Lecture Notes: Changing a Nanobody at Its Interface with a Ribosome-Binding Factor

The most distinctive residue of this site is an arginine on an exposed strand, with a lysine and a tyrosine close by: positive charge set beside an aromatic ring. Around this patch, the surface is a mixture of greasy and polar side chains. The target is ribosome-binding factor A from a member of the Bacteroidota, a protein family that helps the small ribosomal subunit mature. The binder is a nanobody, and both chains are numbered sequentially as shown. Every structure and every outcome below comes from computation; nobody has measured binding here.

Target sequence: MESTRQKKVSKVYQQELGIYFQRNGSSFAKGGMITVTAVRVSPDLGVAKVYLSIFAVADKQAVLKEIKERDWEVRKYLASERPEMRVVPELQFYIDDSLDHIERIDELLKGG

Starting design, the first baseline: EVQLVESGGGLVEAGGSLRLSCVASGLVDEINNMAWFRQVPGQEREFVSHIVIGTGFTYYADSVKGRFTISRDNAKNAMYLQMNELKPDDTAVYYCAASRLEEDEDGDDYFKLFWGQGTQVTVSS

Computed backbone of the complex, before any changes:
Amino acid sequence: MESTRQKKVSKVYQQELGIYFQRNGSSFAKGGMITVTAVRVSPDLGVAKVYLSIFAVADKQAVLKEIKERDWEVRKYLASERPEMRVVPELQFYIDDSLDHIERIDELLKGG
Amino acid sequence: EVQLVESGGGLVEAGGSLRLSCVASGLVDEINNMAWFRQVPGQEREFVSHIVIGTGFTYYADSVKGRFTISRDNAKNAMYLQMNELKPDDTAVYYCAASRLEEDEDGDDYFKLFWGQGTQVTVSS
């Protein structure tokens, strides 16, 4: 179970990163949309796992690769928007594809 | 762990409106996303709309953009779909879905989905 501080920090980063990708998503995913569906921070708050749903693009992995390559731009944004936080976490980006593949996983789990 | 109950379906004439509700119960504190899907018999489920819990960002399938609005009430763990300017093509069973980020036995993250039972929407011409 995440601590109250972890949950609060995760929510802050989810909001800020959501705004970032809403404003800048076209530079990564022309014609598509990038949403931040979850953020999970480590107990020491040094690492943030960022889960992204990427819509209306043919190659989600290419979009993810570009986001990872431009990680320092994203971290610079967080530093500028939250200067009161002295340490910007390491960002680890993942695709949330749950809305793409949902029927087969649920069917198998229910069959047990 | 998470139970979803839809309501608000029914029969309506083309051009009319309906509001669907989905109430989540159980271990709801960790729900990350909620969505609406719909299904016509003999077809695969179709994505309708998605809302990110916590931030409120929304997304819509092109076929419903401008006519449908997804919203939530965090205090009640409820999600709504306001459906305006309904067309016969909107006739379907509408399903509420919720996803929660979980850890598997190996410590890897995955999204677990939960489904409601569905509510029938019928739009007559």

The arginine is Arg40, and its neighbors are Lys49 and Tyr51. In the starting model, the binder's third loop (CDR3) covers them with Leu101, Asp109 and Phe111. The second loop (CDR2) supplies Tyr59, which rests on the target's Met33 and Phe55, and Phe57, which lies against Gly18, Ile19 and Gln22. Each variant below is compared with the baseline of the moment.

1. The first variant carries D109L, in CDR3. The substitution is predicted to be harmless, and the baseline stays as it was. Asp109 forms salt bridges with the target's Arg40 and Lys49 and a hydrogen bond to Tyr51. Leu109 gives up all of these but packs against Arg40 and Tyr51. Perhaps the nonpolar contact makes up for the lost charge pairing.

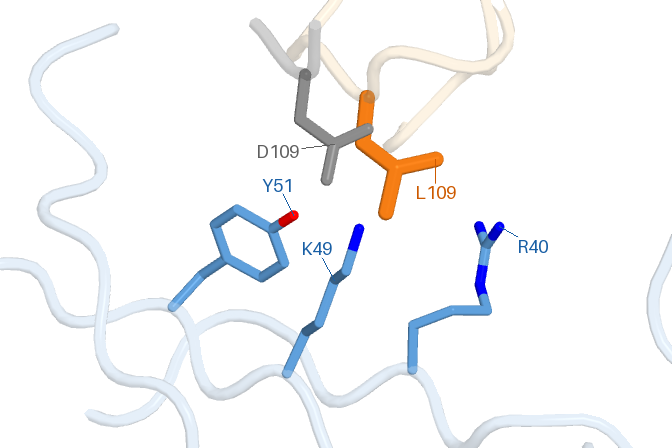
Close-up of D109L with the target's Arg40, Lys49 and Tyr51; the old side chain is gray, the new one orange and the target's residues blue. These views use one predicted model apiece and draw its polar contacts as dashes; only those that persist from model to model count as bonds in the text.

2. Next comes Y59E/L101Y, one substitution in CDR2 and one in CDR3. Together they are predicted to weaken binding by a large margin, so the baseline is kept. Tyr59 lies on Met33 and Phe55, while Leu101 touches Ala38, Arg40 and Tyr51 and makes a backbone hydrogen bond to Arg40. The variant's model is too uncertain to show new contacts. A charged glutamate beside Met33 and Phe55 is a plausible problem, but the pair does not reveal which change matters more.

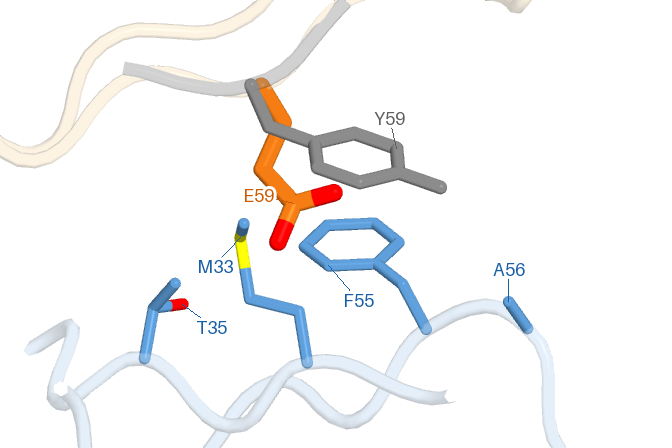
Close-up of Y59E, laid onto the earlier design's pose, with the target's Met33, Thr35, Phe55 and Ala56.

3. This variant is F111L, in CDR3. A loss is predicted, and the baseline does not change. Phe111 reaches Ala38, Tyr51, Asp96 and Ser98; Leu111 keeps only Tyr51 and Asp96. Elsewhere, Leu101 loses its backbone hydrogen bond to Arg40 and Asp109 no longer packs on Tyr51, although the Asn33 side chain gains a hydrogen bond to the backbone of Thr37. The likely reason is that leucine is smaller and has no aromatic ring.

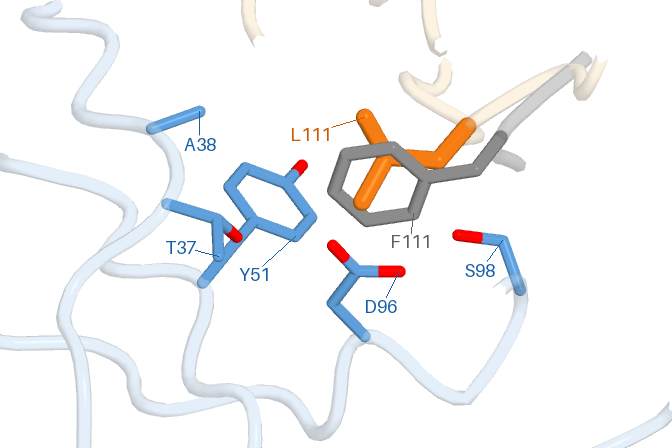
Close-up of F111L with the target's Thr37, Ala38, Tyr51, Asp96 and Ser98.

4. Here Y59V in CDR2 is joined by S99T in CDR3. The pair is predicted to strengthen binding, and it becomes the new baseline. Val59 still touches Met33 and Phe55, as Tyr59 did. Ser99 has only marginal contact with the target's Ser98, whereas Thr99 packs on Leu99. The binder's Phe47 also gains contact with Phe55. Threonine's extra methyl group may help, but this variant alone cannot divide the credit.

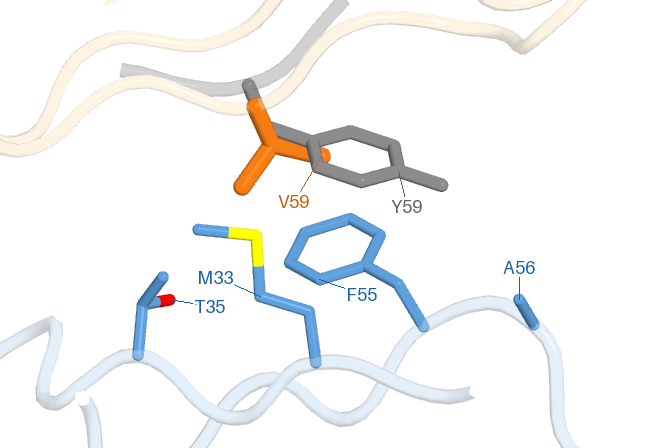
Close-up of Y59V with the target's Met33, Thr35, Phe55 and Ala56.

5. D109G/F111N changes two CDR3 positions at once. The result is a large predicted loss, and the baseline stands. Before the change, Asp109 pairs with Arg40 and Lys49, and Phe111 spreads over Ala38, Tyr51, Asp96 and Ser98. No reliable model of the new contacts exists. Glycine has no side chain to offer and asparagine is small and polar, so much nonpolar surface is probably given up, though the two effects cannot be separated.

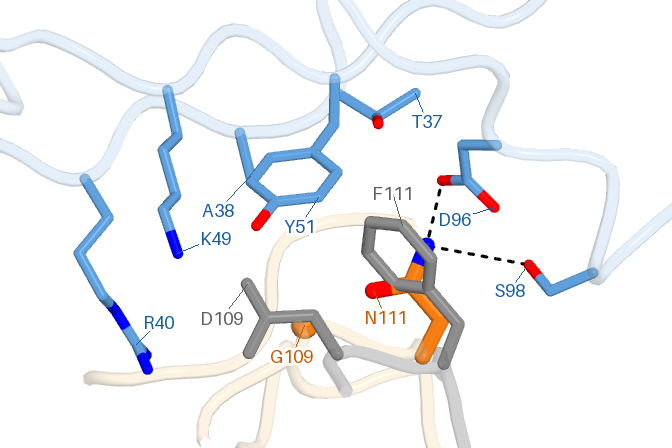
Close-up of F111N and D109G with the target's Thr37, Ala38, Arg40, Lys49, Tyr51, Asp96 and Ser98.

6. F57Y in CDR2 and F111W in CDR3 are made together. They are predicted to be helpful, and this variant is the new baseline. Tyr57 keeps Gln22 and adds Thr35 but leaves Gly18 and Ile19. Trp111 holds Tyr51, Asp96 and Ser98 but leaves Ala38. Hydrogen bonds appear nearby: the Asn32 side chain to the backbone of Thr37, Asn33 to Asp96, and Thr99 to Ser98. These new polar contacts may account for the gain, which the two substitutions share.

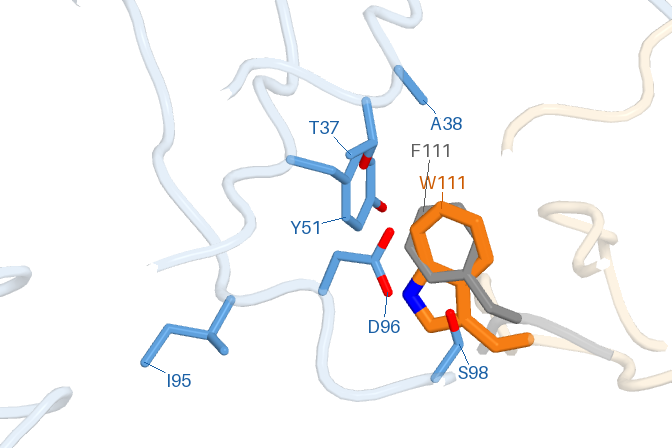
Close-up of F111W with the target's Thr37, Ala38, Tyr51, Ile95, Asp96 and Ser98.

7. Y57R in CDR2 is paired with L101T in CDR3. Binding is predicted to weaken greatly, and the baseline remains. Tyr57 touches Gln22 and Thr35; Leu101 packs on Arg40 and Tyr51 and keeps its backbone hydrogen bond to Arg40. The new model is not trustworthy enough to read contacts from. Arginine replaces an aromatic ring with a charge, and threonine is smaller than leucine, but their shares of the loss stay unknown.

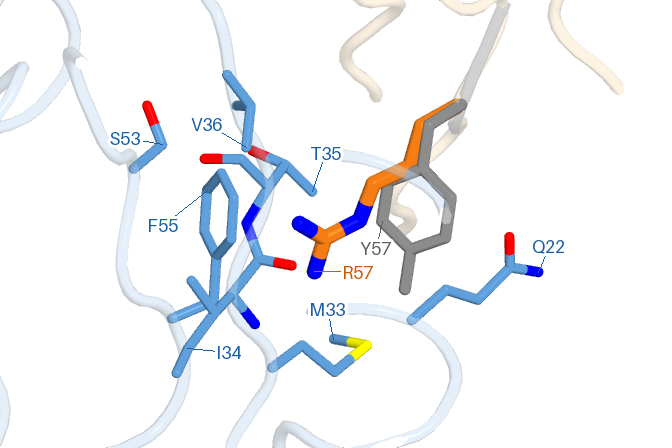
Close-up of Y57R, laid onto the earlier design's pose, with the target's Gln22, Met33, Ile34, Thr35, Val36, Ser53 and Phe55.

8. L101Y now stands alone, in CDR3. It is predicted to be very harmful, and the baseline is unchanged. Leu101 sits on Arg40 and Tyr51, with its backbone bonded to Arg40; what Tyr101 does instead cannot be read with confidence. Tyrosine is larger and more polar, so it may not fit the place leucine fills. The result also shows that this substitution can do great damage without Y59E beside it.

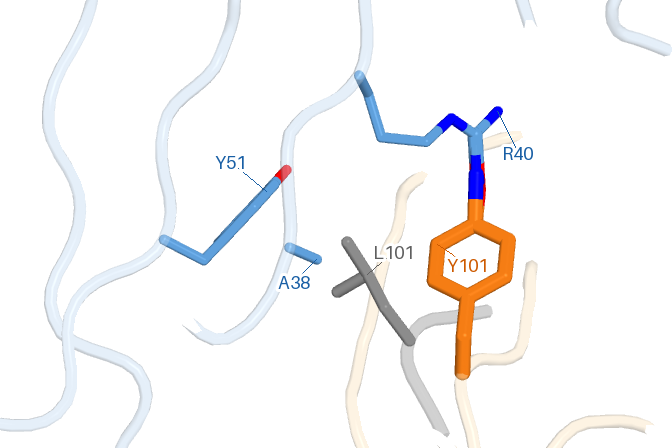
Close-up of L101Y with the target's Ala38, Arg40 and Tyr51.

9. The substitution here is T55V, in CDR2. It is predicted to weaken binding, and the baseline is retained. Thr55 packs on Gln14, while Val55 packs on both Gln14 and Gln15, so the contacts do not explain the loss. One possible reason is that valine lacks threonine's hydroxyl group and so suits these polar glutamines less well.

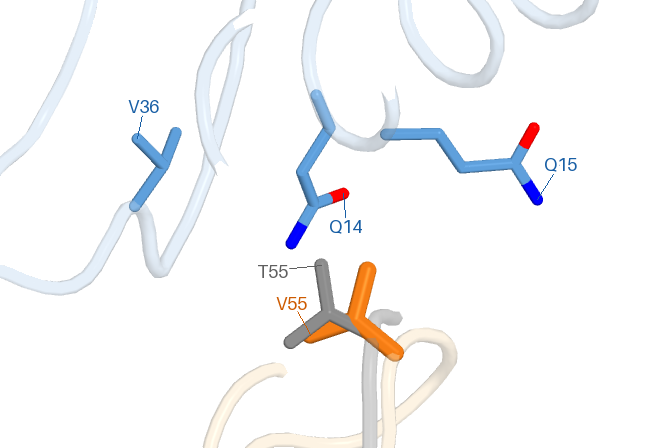
Close-up of T55V with the target's Gln14, Gln15 and Val36.

10. H50I in CDR2 is combined with L101D in CDR3. A large loss is predicted, and the baseline holds. His50 packs on Phe55 and Leu99, and Leu101 covers Arg40 and Tyr51. No dependable pose shows what replaces them. Aspartate could in principle attract Arg40, yet any such attraction does not rescue the pair. Losing leucine's nonpolar bulk is a likely factor, but the part played by H50I is unresolved.

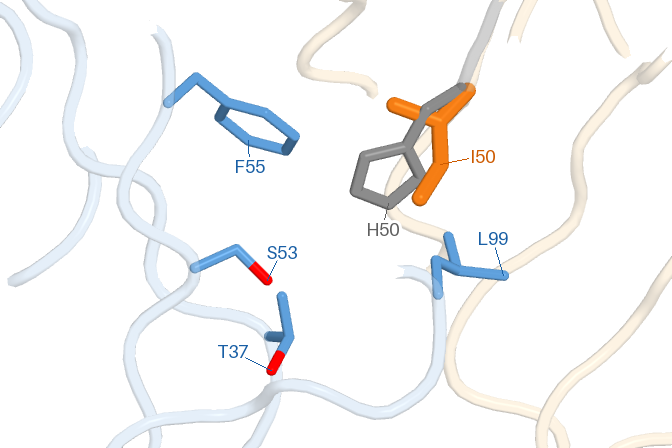
Close-up of H50I, laid onto the earlier design's pose, with the target's Thr37, Ser53, Phe55 and Leu99.

11. E30D is a change in the first loop, CDR1. The prediction is neutral, and the baseline is not replaced. Glu30 forms a salt bridge with the target's Lys7; Asp30 has no steady contact with the target. Aspartate carries the same charge on a shorter side chain, which probably explains the lost contact. The salt bridge seems to add little to predicted binding.

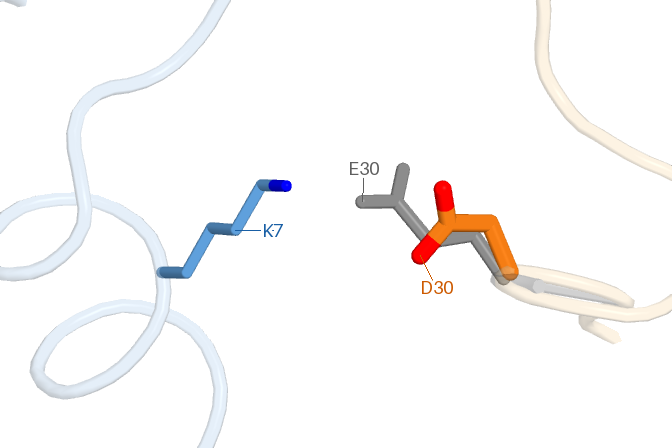
Close-up of E30D with the target's Lys7.

12. D109F/L113Q alters two CDR3 positions. The pair is predicted to make no real difference, and the baseline stays. Phe109 loses the salt bridges to Arg40 and Lys49 and the hydrogen bond to Tyr51, but packs on Arg40 and Lys49. Gln113 exchanges Leu113's contact with Ile102 for side-chain hydrogen bonds to the backbone of Ser98 and His101. New contacts may offset old ones, as with leucine at 109.

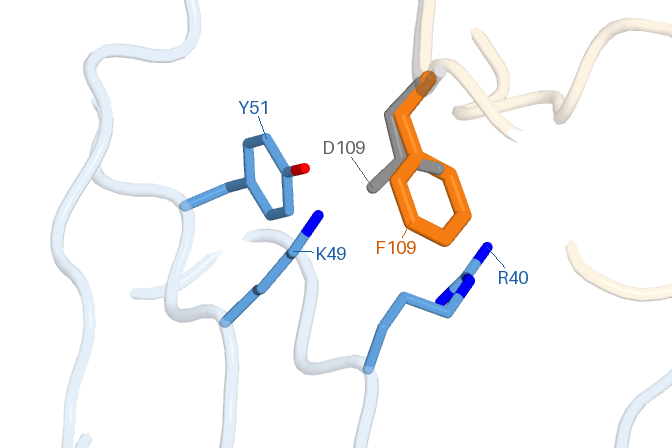
Close-up of D109F with the target's Arg40, Lys49 and Tyr51.

13. V59Y puts tyrosine back at this CDR2 position. It is predicted to strengthen binding, and the result is the new baseline. Val59 touches only Phe55 in the current model; Tyr59 reaches Met33 as well, and the binder's Val52 gains contact with Thr35. The larger aromatic side chain probably covers more of this nonpolar patch. It now seems likely that S99T, rather than Y59V, brought the earlier gain, although the surroundings have changed since then.

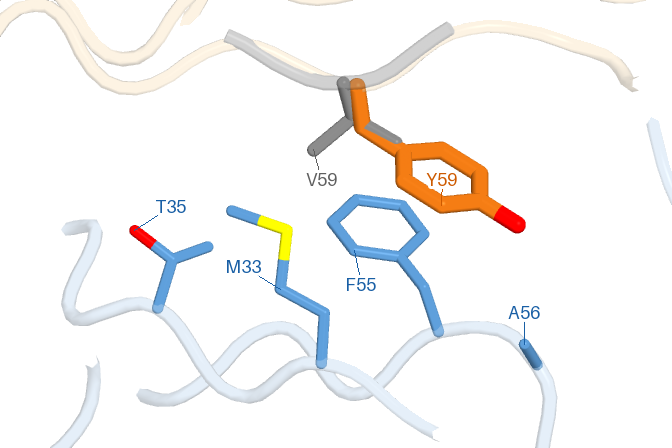
Close-up of V59Y with the target's Met33, Thr35, Phe55 and Ala56.

14. H50P and Y59F are both in CDR2. Their combination is predicted to weaken binding severely, so the baseline is kept. Phe59 retains Met33 and Phe55, whereas Pro50 loses Phe55 and has only slight contact with Leu99. Val52 also leaves Thr35, Tyr57 leaves Gly18, and Thr99 loses its hydrogen bond to Ser98. Proline's smaller contact makes H50P a reasonable suspect, not a proven one.

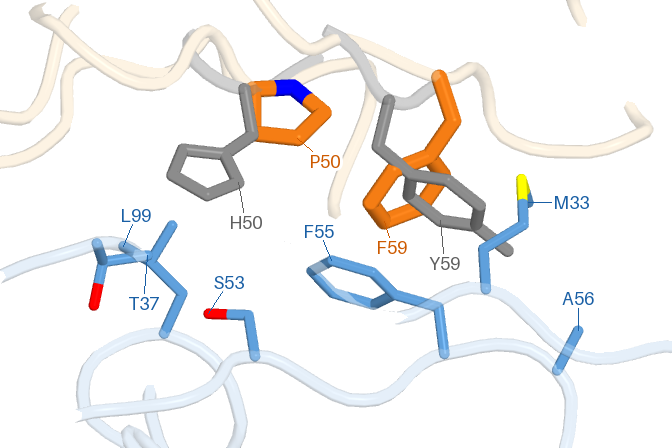
Close-up of Y59F and H50P with the target's Met33, Thr37, Ser53, Phe55, Ala56 and Leu99.

15. V52I in CDR2 is made with D109T in CDR3. The predicted loss is large, and the baseline survives. Ile52 touches Thr35 and Thr37 just as Val52 did. Thr109 keeps Tyr51 but loses Arg40 and Lys49, while Leu113 gains Ile102. Missing salt bridges alone are a poor explanation, since leucine at 109 lacks them without harm. The contacts leave the size of this loss unexplained.

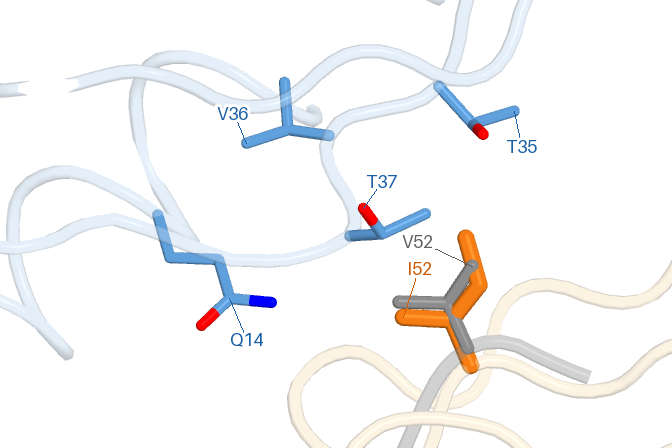
Close-up of V52I with the target's Gln14, Thr35, Val36 and Thr37.

16. Y59A in CDR2 accompanies E103D in CDR3. Together they are predicted to be very harmful, and the baseline does not move. Ala59 keeps Phe55 but loses Met33. Asp103 gains a salt bridge with Arg40, Phe47 gains Phe55 and Trp111 gains Ala38. Against that, Asn32 and Thr99 lose their hydrogen bonds to Thr37 and Ser98, and Val52 leaves Thr35. Alanine's small size is a likely contributor.

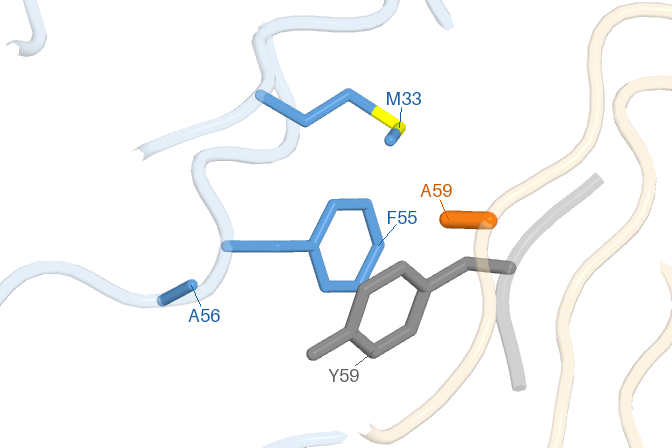
Close-up of Y59A with the target's Met33, Phe55 and Ala56.

17. Y59N in CDR2 is tried with L101M in CDR3. A loss is predicted, and the baseline is carried on. Asn59 touches Phe55 but not Met33. Met101 still packs on Arg40 and Tyr51, without the backbone hydrogen bond to Arg40. New contacts, including a salt bridge from Glu103 to Arg40, do not compensate. Asparagine's small, polar side chain may suit the nonpolar patch poorly, but the methionine could share the blame.

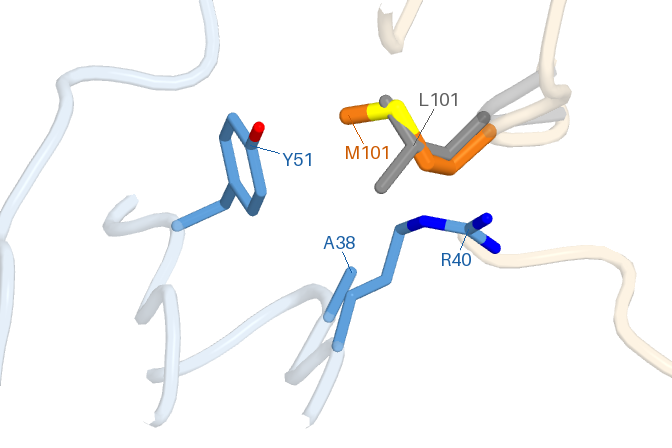
Close-up of L101M with the target's Ala38, Arg40 and Tyr51.

The best design overall is therefore the variant made by V59Y. It differs from the starting design by S99T/F57Y/F111W, and its predicted gain over that start is large.

Final design: EVQLVESGGGLVEAGGSLRLSCVASGLVDEINNMAWFRQVPGQEREFVSHIVIGTGYTYYADSVKGRFTISRDNAKNAMYLQMNELKPDDTAVYYCAATRLEEDEDGDDYWKLFWGQGTQVTVSS

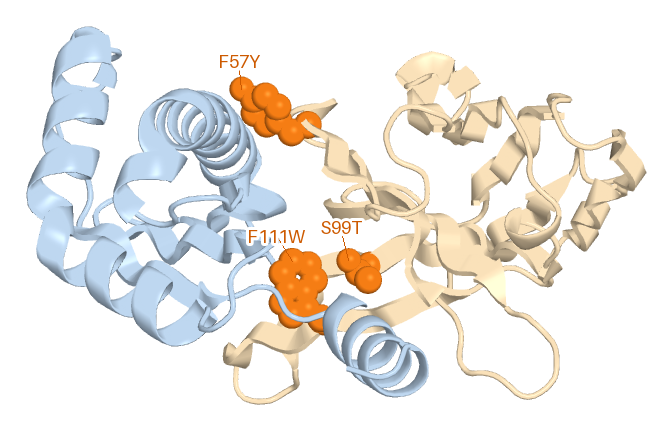
The whole final complex, with the target pale blue, the binder pale orange and the side chains that differ from the start shown as orange spheres.

What does this target want from a binder? The predictions favor a nonpolar core with selected polar contacts around it. At position 101, leucine is the side chain to keep beside Arg40 and Tyr51: tyrosine alone is very harmful, and threonine, aspartate and methionine all appear in losing pairs. Position 111 calls for a large aromatic residue over Tyr51, Asp96 and Ser98. Leucine is worse than phenylalanine there, and tryptophan arrives with a gain shared with F57Y.

Position 59 favors tyrosine against Met33 and Phe55. It beats valine directly, while glutamate, phenylalanine, alanine and asparagine are seen only in losing pairs. Threonine suits position 55 better than valine, and threonine at 99 is probably helpful. Tyrosine at 57 and histidine at 50 are sensible to keep, though their replacements were tested only in combination.

Position 109 is more forgiving. Aspartate can pair with Arg40 and Lys49, but leucine is equally acceptable, and so is phenylalanine alongside L113Q; glycine and threonine occur in pairs with large losses. Position 30 tolerates a shorter acid. The main things to avoid are disturbing Leu101, shrinking the aromatic residue at 111, and placing small or charged side chains against Met33 and Phe55. An added salt bridge to Arg40 does not reliably repay such losses.